Biochemist: The target is a CheW-like domain protein from Eubacteriales.

Target sequence: MDRLRDSYLLFYLAGFSFLLPLQWVERVSAMSERDPELPLAVGGGMEFPPVETGQPYLIIVRCRDLRFGIGAESVAGLAEIGEERIHGIPEGVMSSHNRYLKAMALLEGEDGGYDPAFVLDPLAMGLE

Starting minibinder: MSLTMNIRWRVSADDLDSPSAEARVDLKILTAYSLLEARRGRDPDSFSADVEIDRDEGVVDIRVEVR

The predicted pose of the binder on its target:
């Protein structure tokens, strides 16, 4: 559905804003309710957990044959973002530390400025 | 014509030594790049980033330039 292609789950982790295409979001729940057999995305390049901040939210991702959880410090909700606000990550800035990102977006801030956010690539975040 | 952004990140020595420190610096660089690209209004011809770490002051200075 074209509407789902423009819809993202906006969440926060490690002081950064992340966007996850809504079509890949199975559920958002409390981390305390996590199925112990559900793997968490600490591999695949997204390893930010400061021990002290905790991640009280669990985002359950289902993408093709992959199913895993992402811990989040908070979940802001749904964002509708048109393709004109999405841009790729240039090869000159690609690194081993951002391979899990598909793209970047500029979100509107409350005062009319822009807040960058990073679009996740669930396939690059997948478990081996 | 070039555009530049400077980011100052105050950080503890323990946080600088953590495994996530390089990833956090990388995302701060991408944040700056995204904002400079938007301000410029078109794709830049080139990009550079310089990172200076002052462990005594607990500061990481990041300079991003797009041309």
């Amino acid at each position: 559905m074209d509407r789902l292609r423009d819809s993202y789950l906006l969440f926060y982790l490690a002081g950064f804003s992340f966007l996850l295409p809504l079509q890949w979001v199975e559920r958002v729940s409390a981390m305390s309710e996590r199925d112990p057999e559900l793997p968490l995305a600490v591999g695949g390049g997204m390893e930010f957990p400061p021990v002290e901040t905790g991640q009280p939210y669990l985002i359950i991702v289902r993408c093709r044959d992959l199913r895993f959880g992402i811990g989040a410090e908070s979940v802001a909700g749904l964002a509708e973002i048109g393709e004109e606000r999405i841009h790729g990550i240039p090869e000159g800035v690609m690194s081993s530390h951002n391979r899990y990102l598909k793209a970047m977006a500029l979100l509107e801030g409350e005062d009319g400025g822009y807040d960058p956010a990073f679009v996740l690539d669930p396939l690059a975040m997948g478990l081996e | 014509m070039s555009l530049t952004m400077n980011i100052r990140w105050r950080v503890s020595a323990d946080d600088l030594d953590s495994p996530s420190a390089e990833a956090r610096v990388d995302l701060k660089i991408l944040t700056a790049y995204s904002l400079l690209e938007a301000r410029r209004g078109r794709d830049p011809d080139s990009f550079s980033a310089d990172v200076e770490i002052d462990r005594d002051e607990g500061v990481v200075d990041i300079r991003v330039e797009v041309r």

Structural biologist: All structures and binding effects discussed here are inferred by computation, not measured.

Biochemist: What happens in the first trial, K28->V + L30->Q?

Structural biologist: Both sit in the binder's helix. K28 rests against target F16, and L30 against target V93, N98, M104 and F118. The pair is predicted to be deleterious, and no reliable binding pose emerges. A polar glutamine probably suits the largely hydrophobic patch around position 30 poorly, though either mutation could be responsible. The starting design remains the template, our running best.

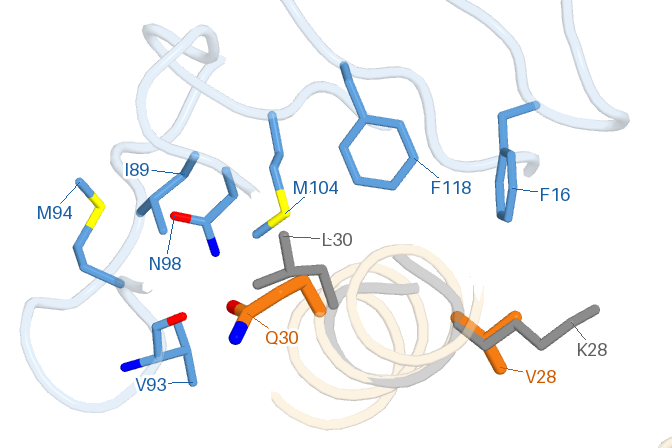
K28->V + L30->Q overlaid on the starting pose, with old side chains gray, new ones orange, and target residues, including F16, V93, M104 and F118, blue. In every panel, a dashed line is a polar contact in that particular model; only those that persist from model to model count as bonds in the text.

Biochemist: And L30->A + Y33->F?

Structural biologist: L30 fills that patch, while Y33, a helical turn along, touches target P90 and M104. This variant ranks far lower and cannot be placed with confidence. Alanine may leave a cavity, but the loss of the tyrosine hydroxyl could also matter.

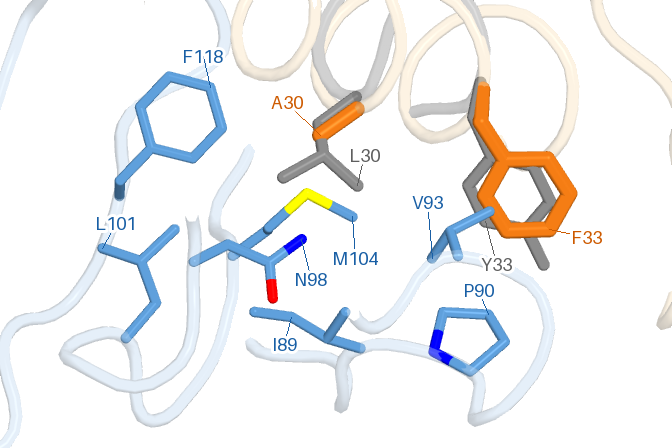
L30->A + Y33->F overlaid on the template's pose, near target P90, V93, M104 and F118.

Biochemist: What about D26->L + A38->I?

Structural biologist: D26 hydrogen-bonds to target S95 and N98 and lies against H97; A38 only grazes target L106. The combination is computed to be strongly unfavorable, with no dependable pose. Leucine's side chain cannot hydrogen-bond to that polar loop, a plausible cause, although the bulkier isoleucine may contribute.

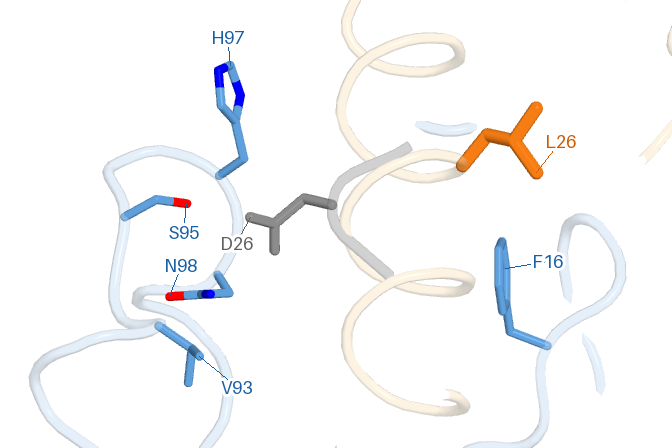
D26->L overlaid on the template's pose, beside target S95, H97 and N98.

Biochemist: How does E22->V + E37->G fare?

Structural biologist: E22 hydrogen-bonds to target H97, and E37 brushes target H87. The change is predicted to be neutral, so the template stays. Valine still touches H97, glycine makes no lasting contact, and binder F47 picks up target G92. The hydrogen bond from position 22 seems dispensable.

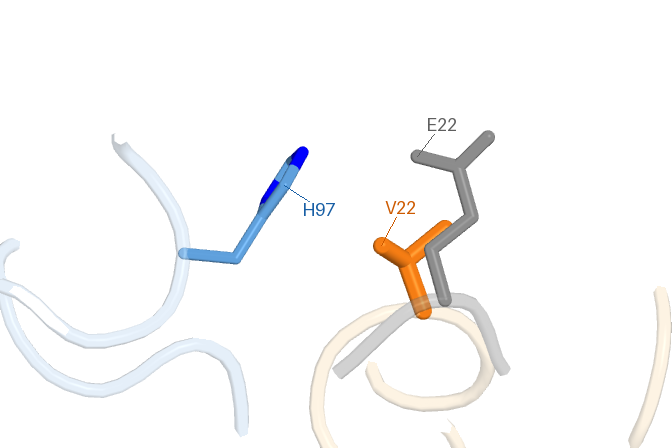
E22->V beside target H97.

Biochemist: What comes of L27->V + Y33->W?

Structural biologist: L27 nestles among target F16, F48 and F118, and Y33 meets target P90 and M104. The variant is inferior by the score, and its placement is uncertain. Valine may be too short to reach the phenylalanines, or tryptophan too large for its site.

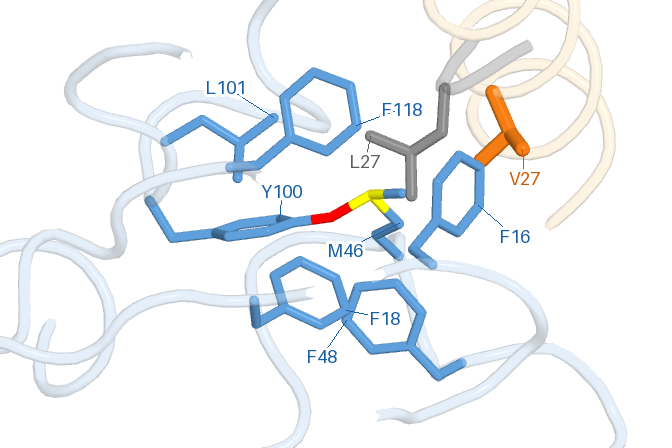
L27->V among target F16, F18, F48 and F118.

Biochemist: And L27->K + F47->Y?

Structural biologist: L27 occupies that aromatic cluster, while F47, on the binder's second strand, touches target V93. These mutations are predicted to be strongly deleterious, and no convincing complex results. Burying a charged lysine among phenylalanines is probably costly, though the tyrosine's effect cannot be separated out.

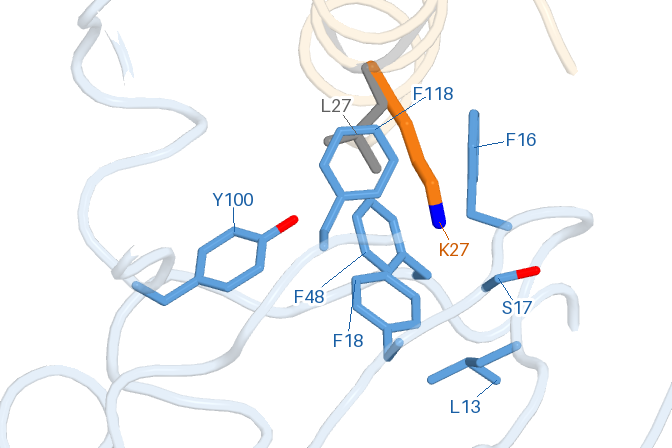
L27->K overlaid on the template's pose, near target F16, F48 and F118.

Biochemist: What does T31->E do?

Structural biologist: T31, midway along the helix, contacts target P116. The mutation is predicted to be beneficial and enters the template. Glutamate reaches target F16 and F118 as well as P116, while binder S34 trades its P116 contact for a hydrogen bond to target H87. The longer side chain probably lays its methylene groups against the rings, so reach may matter more than charge.

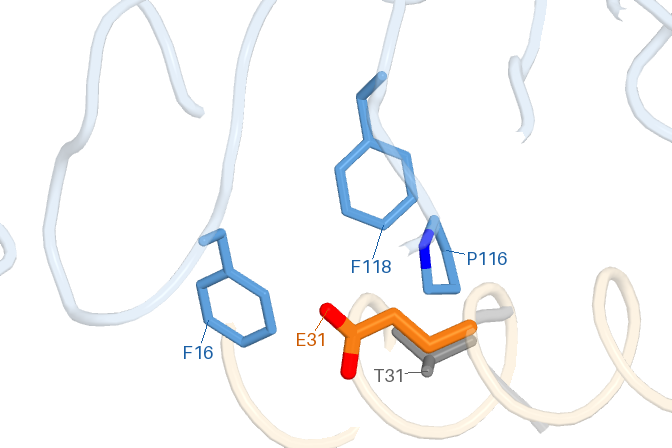
T31->E with target F16, P116 and F118.

Biochemist: How about S20->A + E37->R?

Structural biologist: In this template, S20 skims target M46, and E37 hydrogen-bonds to target H87. The pair ranks higher, and both are carried forward. Alanine rests against target E47, and arginine lies against H87 without the hydrogen bond. Binder Y33 also gains H87, while binder D26 and L30 lose their packing against target H97 and N98, respectively. Alanine may steady the helix and arginine may cover the histidine well, but neither can be credited alone.

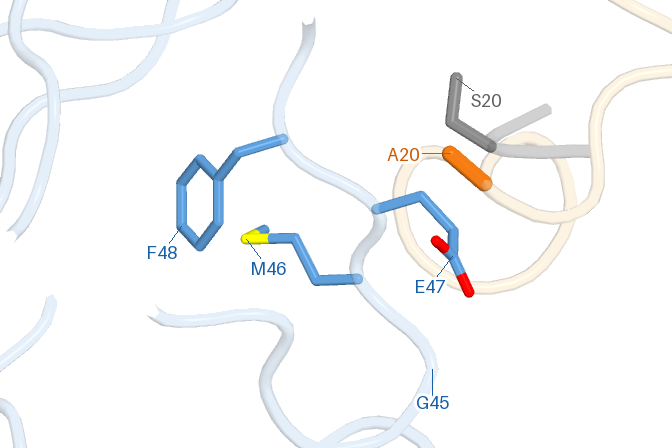
S20->A near target M46, E47 and F48.

Biochemist: What happens with K28->M + R37->M?

Structural biologist: K28 leans on target F16, and R37 on target H87. The result is level by the score, leaving the template unchanged. Each methionine keeps the same partner; binder R24 gains a hydrogen bond to the backbone of target A14, and binder A38 meets target L106. A long side chain appears sufficient at both positions, even without a positive charge.

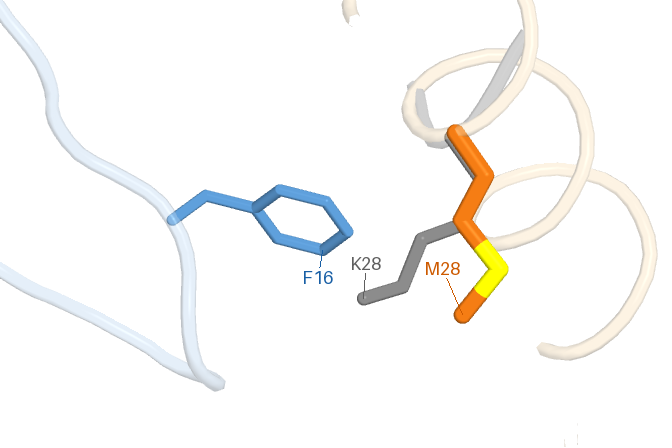
K28->M beside target F16.

Biochemist: And E31->F + Y33->M?

Structural biologist: E31 spans target F16, P116 and F118, and Y33 now touches target H87 and P90. This variant is far inferior by the score, with no trustworthy pose. A rigid ring may not fit where flexible glutamate does, or methionine may be a poor substitute for tyrosine's flat face.

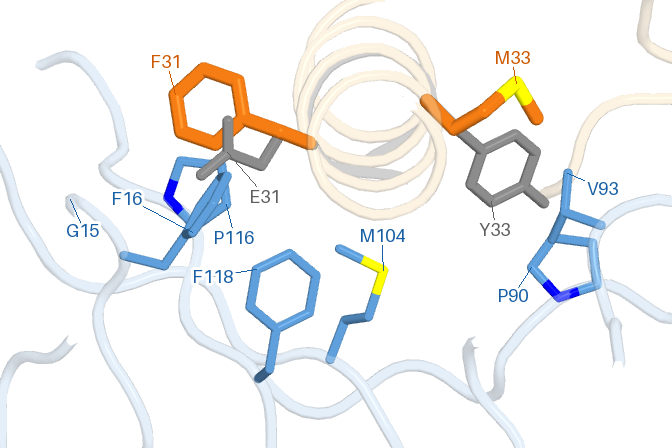
E31->F + Y33->M with target F16, P90, P116 and F118.

Biochemist: What about E22->H + R24->F?

Structural biologist: E22 hydrogen-bonds to target H97, while R24 makes only glancing contact with target A14 and F16. The variant ranks about the same and is not kept. Histidine stays against H97, and phenylalanine meets target F16 and P49. The extra packing brings no clear gain, suggesting that these early helix positions are permissive.

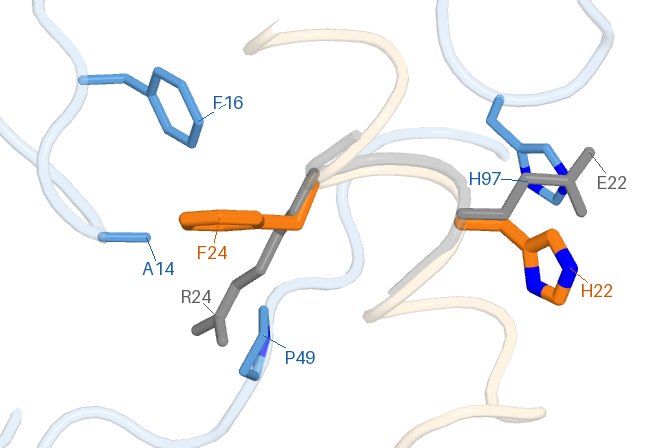
E22->H + R24->F with target A14, F16, P49 and H97.

Biochemist: How does F47->L + I62->V turn out?

Structural biologist: F47 covers target G92 and V93; I62, on the binder's third strand, has no persistent target contact. The pair is computed to be favorable and joins the template. Leucine retains V93, and valine stays off the interface. Binder R24 gains the backbone hydrogen bond to target A14, while binder A38 loses target Y114. These contacts do not clearly explain the gain; packing within the binder might.

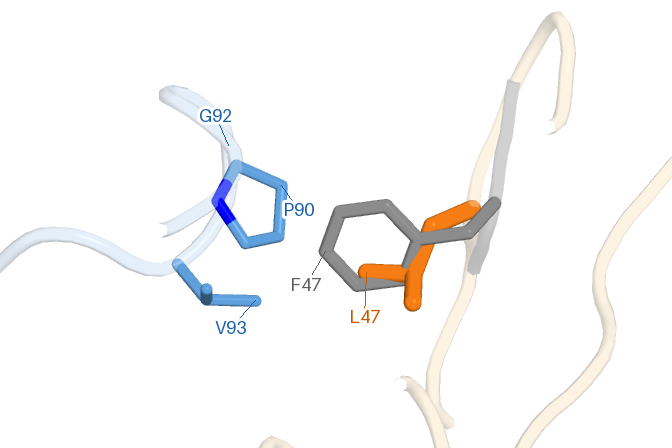
F47->L near target P90, G92 and V93.

Biochemist: What does E31->R do?

Structural biologist: E31 lies across target F16, P116 and F118. Reversing its charge is predicted to be neutral, so glutamate stays. Arginine keeps F16 and P116 and hydrogen-bonds to the backbone of target G15. Binder I29, S34 and A38 also pick up target V93, P116 and Y114, respectively. This supports the idea that position 31 favors length and flexibility, with either charge.

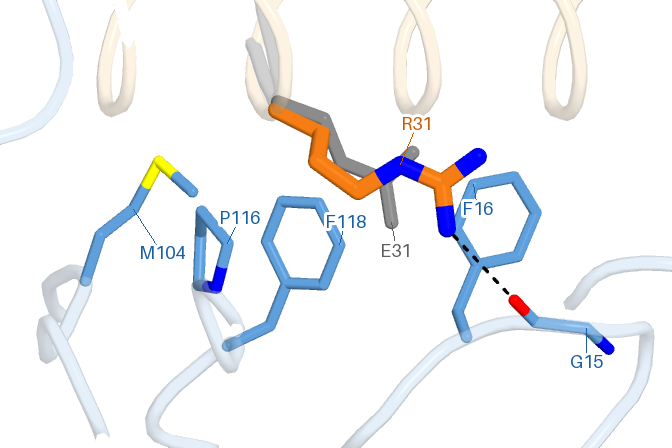
E31->R with target G15, F16, P116 and F118.

Biochemist: And S34->V + R37->G?

Structural biologist: S34 hydrogen-bonds to target H87 and touches M104, and R37 also rests on H87. The variant ranks far lower. Valine contacts target M104, L106 and P116, but the hydrogen bond disappears, glycine has no stable partner, and binder Y33 loses H87 too. Releasing this histidine probably outweighs the new packing. Glycine at 37 is tolerated in the earlier trial, which casts suspicion on valine, but that template's E37 hardly engages H87.

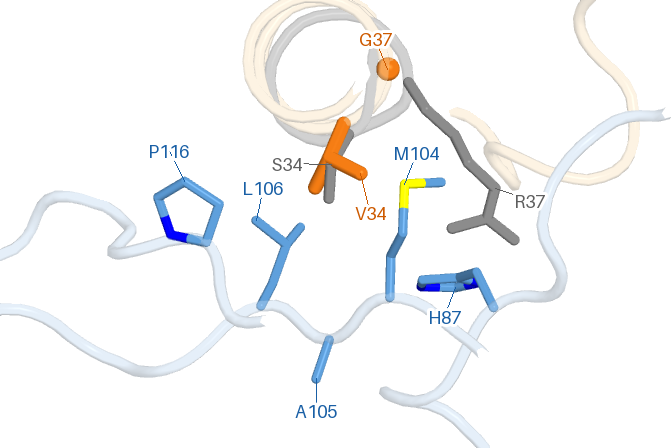
S34->V + R37->G with target H87, M104, L106 and P116.

Biochemist: What comes of N6->R + E31->P?

Structural biologist: N6, on the binder's first strand, has no consistent partner on the target, whereas E31 contacts target F16, P116 and F118. The pair is computed to be highly unfavorable, and the binding geometry is unresolved. Proline lacks a backbone amide hydrogen and probably distorts the middle of the helix, though an effect of the arginine cannot be excluded.

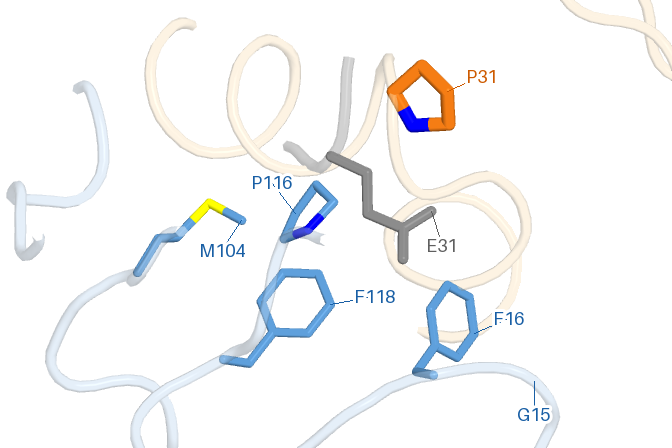
E31->P overlaid on the template's pose, near target F16, P116 and F118.

Biochemist: How about A20->S + E22->R?

Structural biologist: A20 now only brushes target E47, and E22 hydrogen-bonds to target H97. The ranking is essentially unchanged, and the template stands. Serine meets target P49, arginine scarcely reaches H97, and binder I29 and S34 gain target V93 and P116, respectively. Neither the alanine nor that hydrogen bond looks essential.

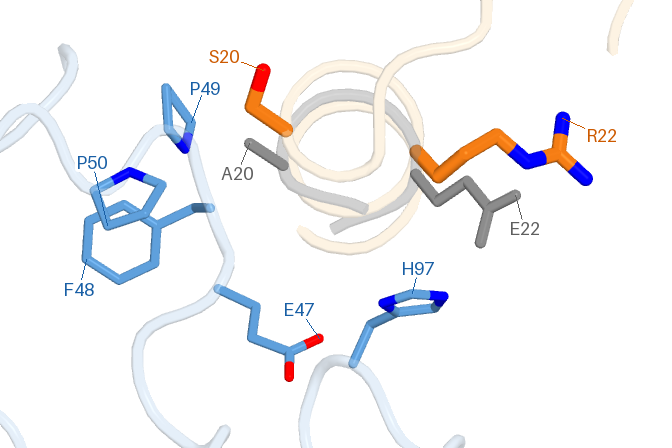
A20->S + E22->R with target E47, P49 and H97.

Biochemist: What happens with D14->E + R24->Y?

Structural biologist: D14 sits in a binder loop off the interface. R24 hydrogen-bonds to the backbone of target A14 and leans on F16. The pair is predicted to be neutral and is not adopted. Glutamate likewise finds no partner, tyrosine keeps F16 without the hydrogen bond, and binder S34 gains target P116. An aromatic ring again seems an adequate substitute at 24.

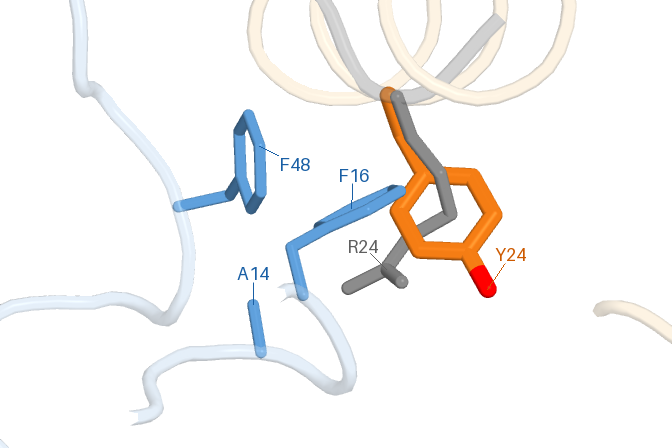
R24->Y beside target A14, F16 and F48.

Biochemist: And D26->E + A38->H?

Structural biologist: D26 now hydrogen-bonds only to target S95, and A38 just grazes target L106. This variant is superior by the score and becomes the template. Glutamate hydrogen-bonds to target S95 and N98 and lies against H97. Histidine settles against target L106 and Y114, and binder S34 gains target P116. Both larger side chains may close gaps, but their contributions cannot be separated.

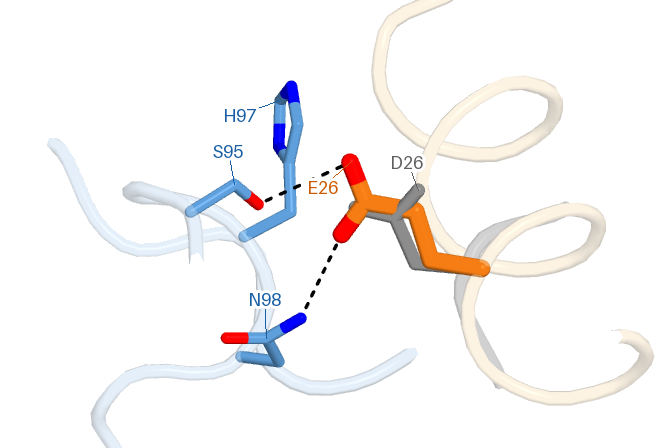
D26->E with target S95, H97 and N98.

Biochemist: Which design is best overall?

Structural biologist: That template, which ranks far higher than the start and has a confidently predicted interface. It carries S20->A + D26->E + T31->E + E37->R + A38->H + F47->L + I62->V.

Final sequence: MSLTMNIRWRVSADDLDSPAAEARVELKILEAYSLLRHRRGRDPDSLSADVEIDRDEGVVDVRVEVR

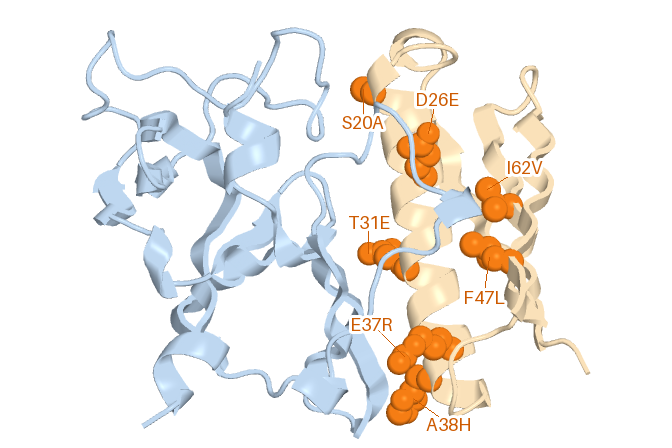
The final complex, with the target pale blue, the binder pale orange, and side chains that differ from the start as orange spheres.

Biochemist: So what does this target want from a binder?

Structural biologist: The predictions favor a helix with a hydrophobic center: L27 against target F16 and F118, L30 against target I89, P90, V93, M104 and F118, and L35, never varied here, against target Y114 and P116. From the binder's second strand, L47 adds packing against target P90 and V93.

Around that center, they favor a long, flexible side chain of either charge at 31, and a hydrogen-bonding one such as glutamate at 26, facing target S95 and N98. Binder Y33, S34 and R37 together hold target H87, and histidine at 38 reaches target L106 and Y114. Binder positions 20, 22, 24 and 28 appear more forgiving, and 37 also accepts methionine.

What to avoid is less certain, because it rests on paired mutations. The predictions argue against small or polar residues at 27 and 30, leucine at 26, phenylalanine or proline at 31, replacing Y33, and giving up the contacts with target H87.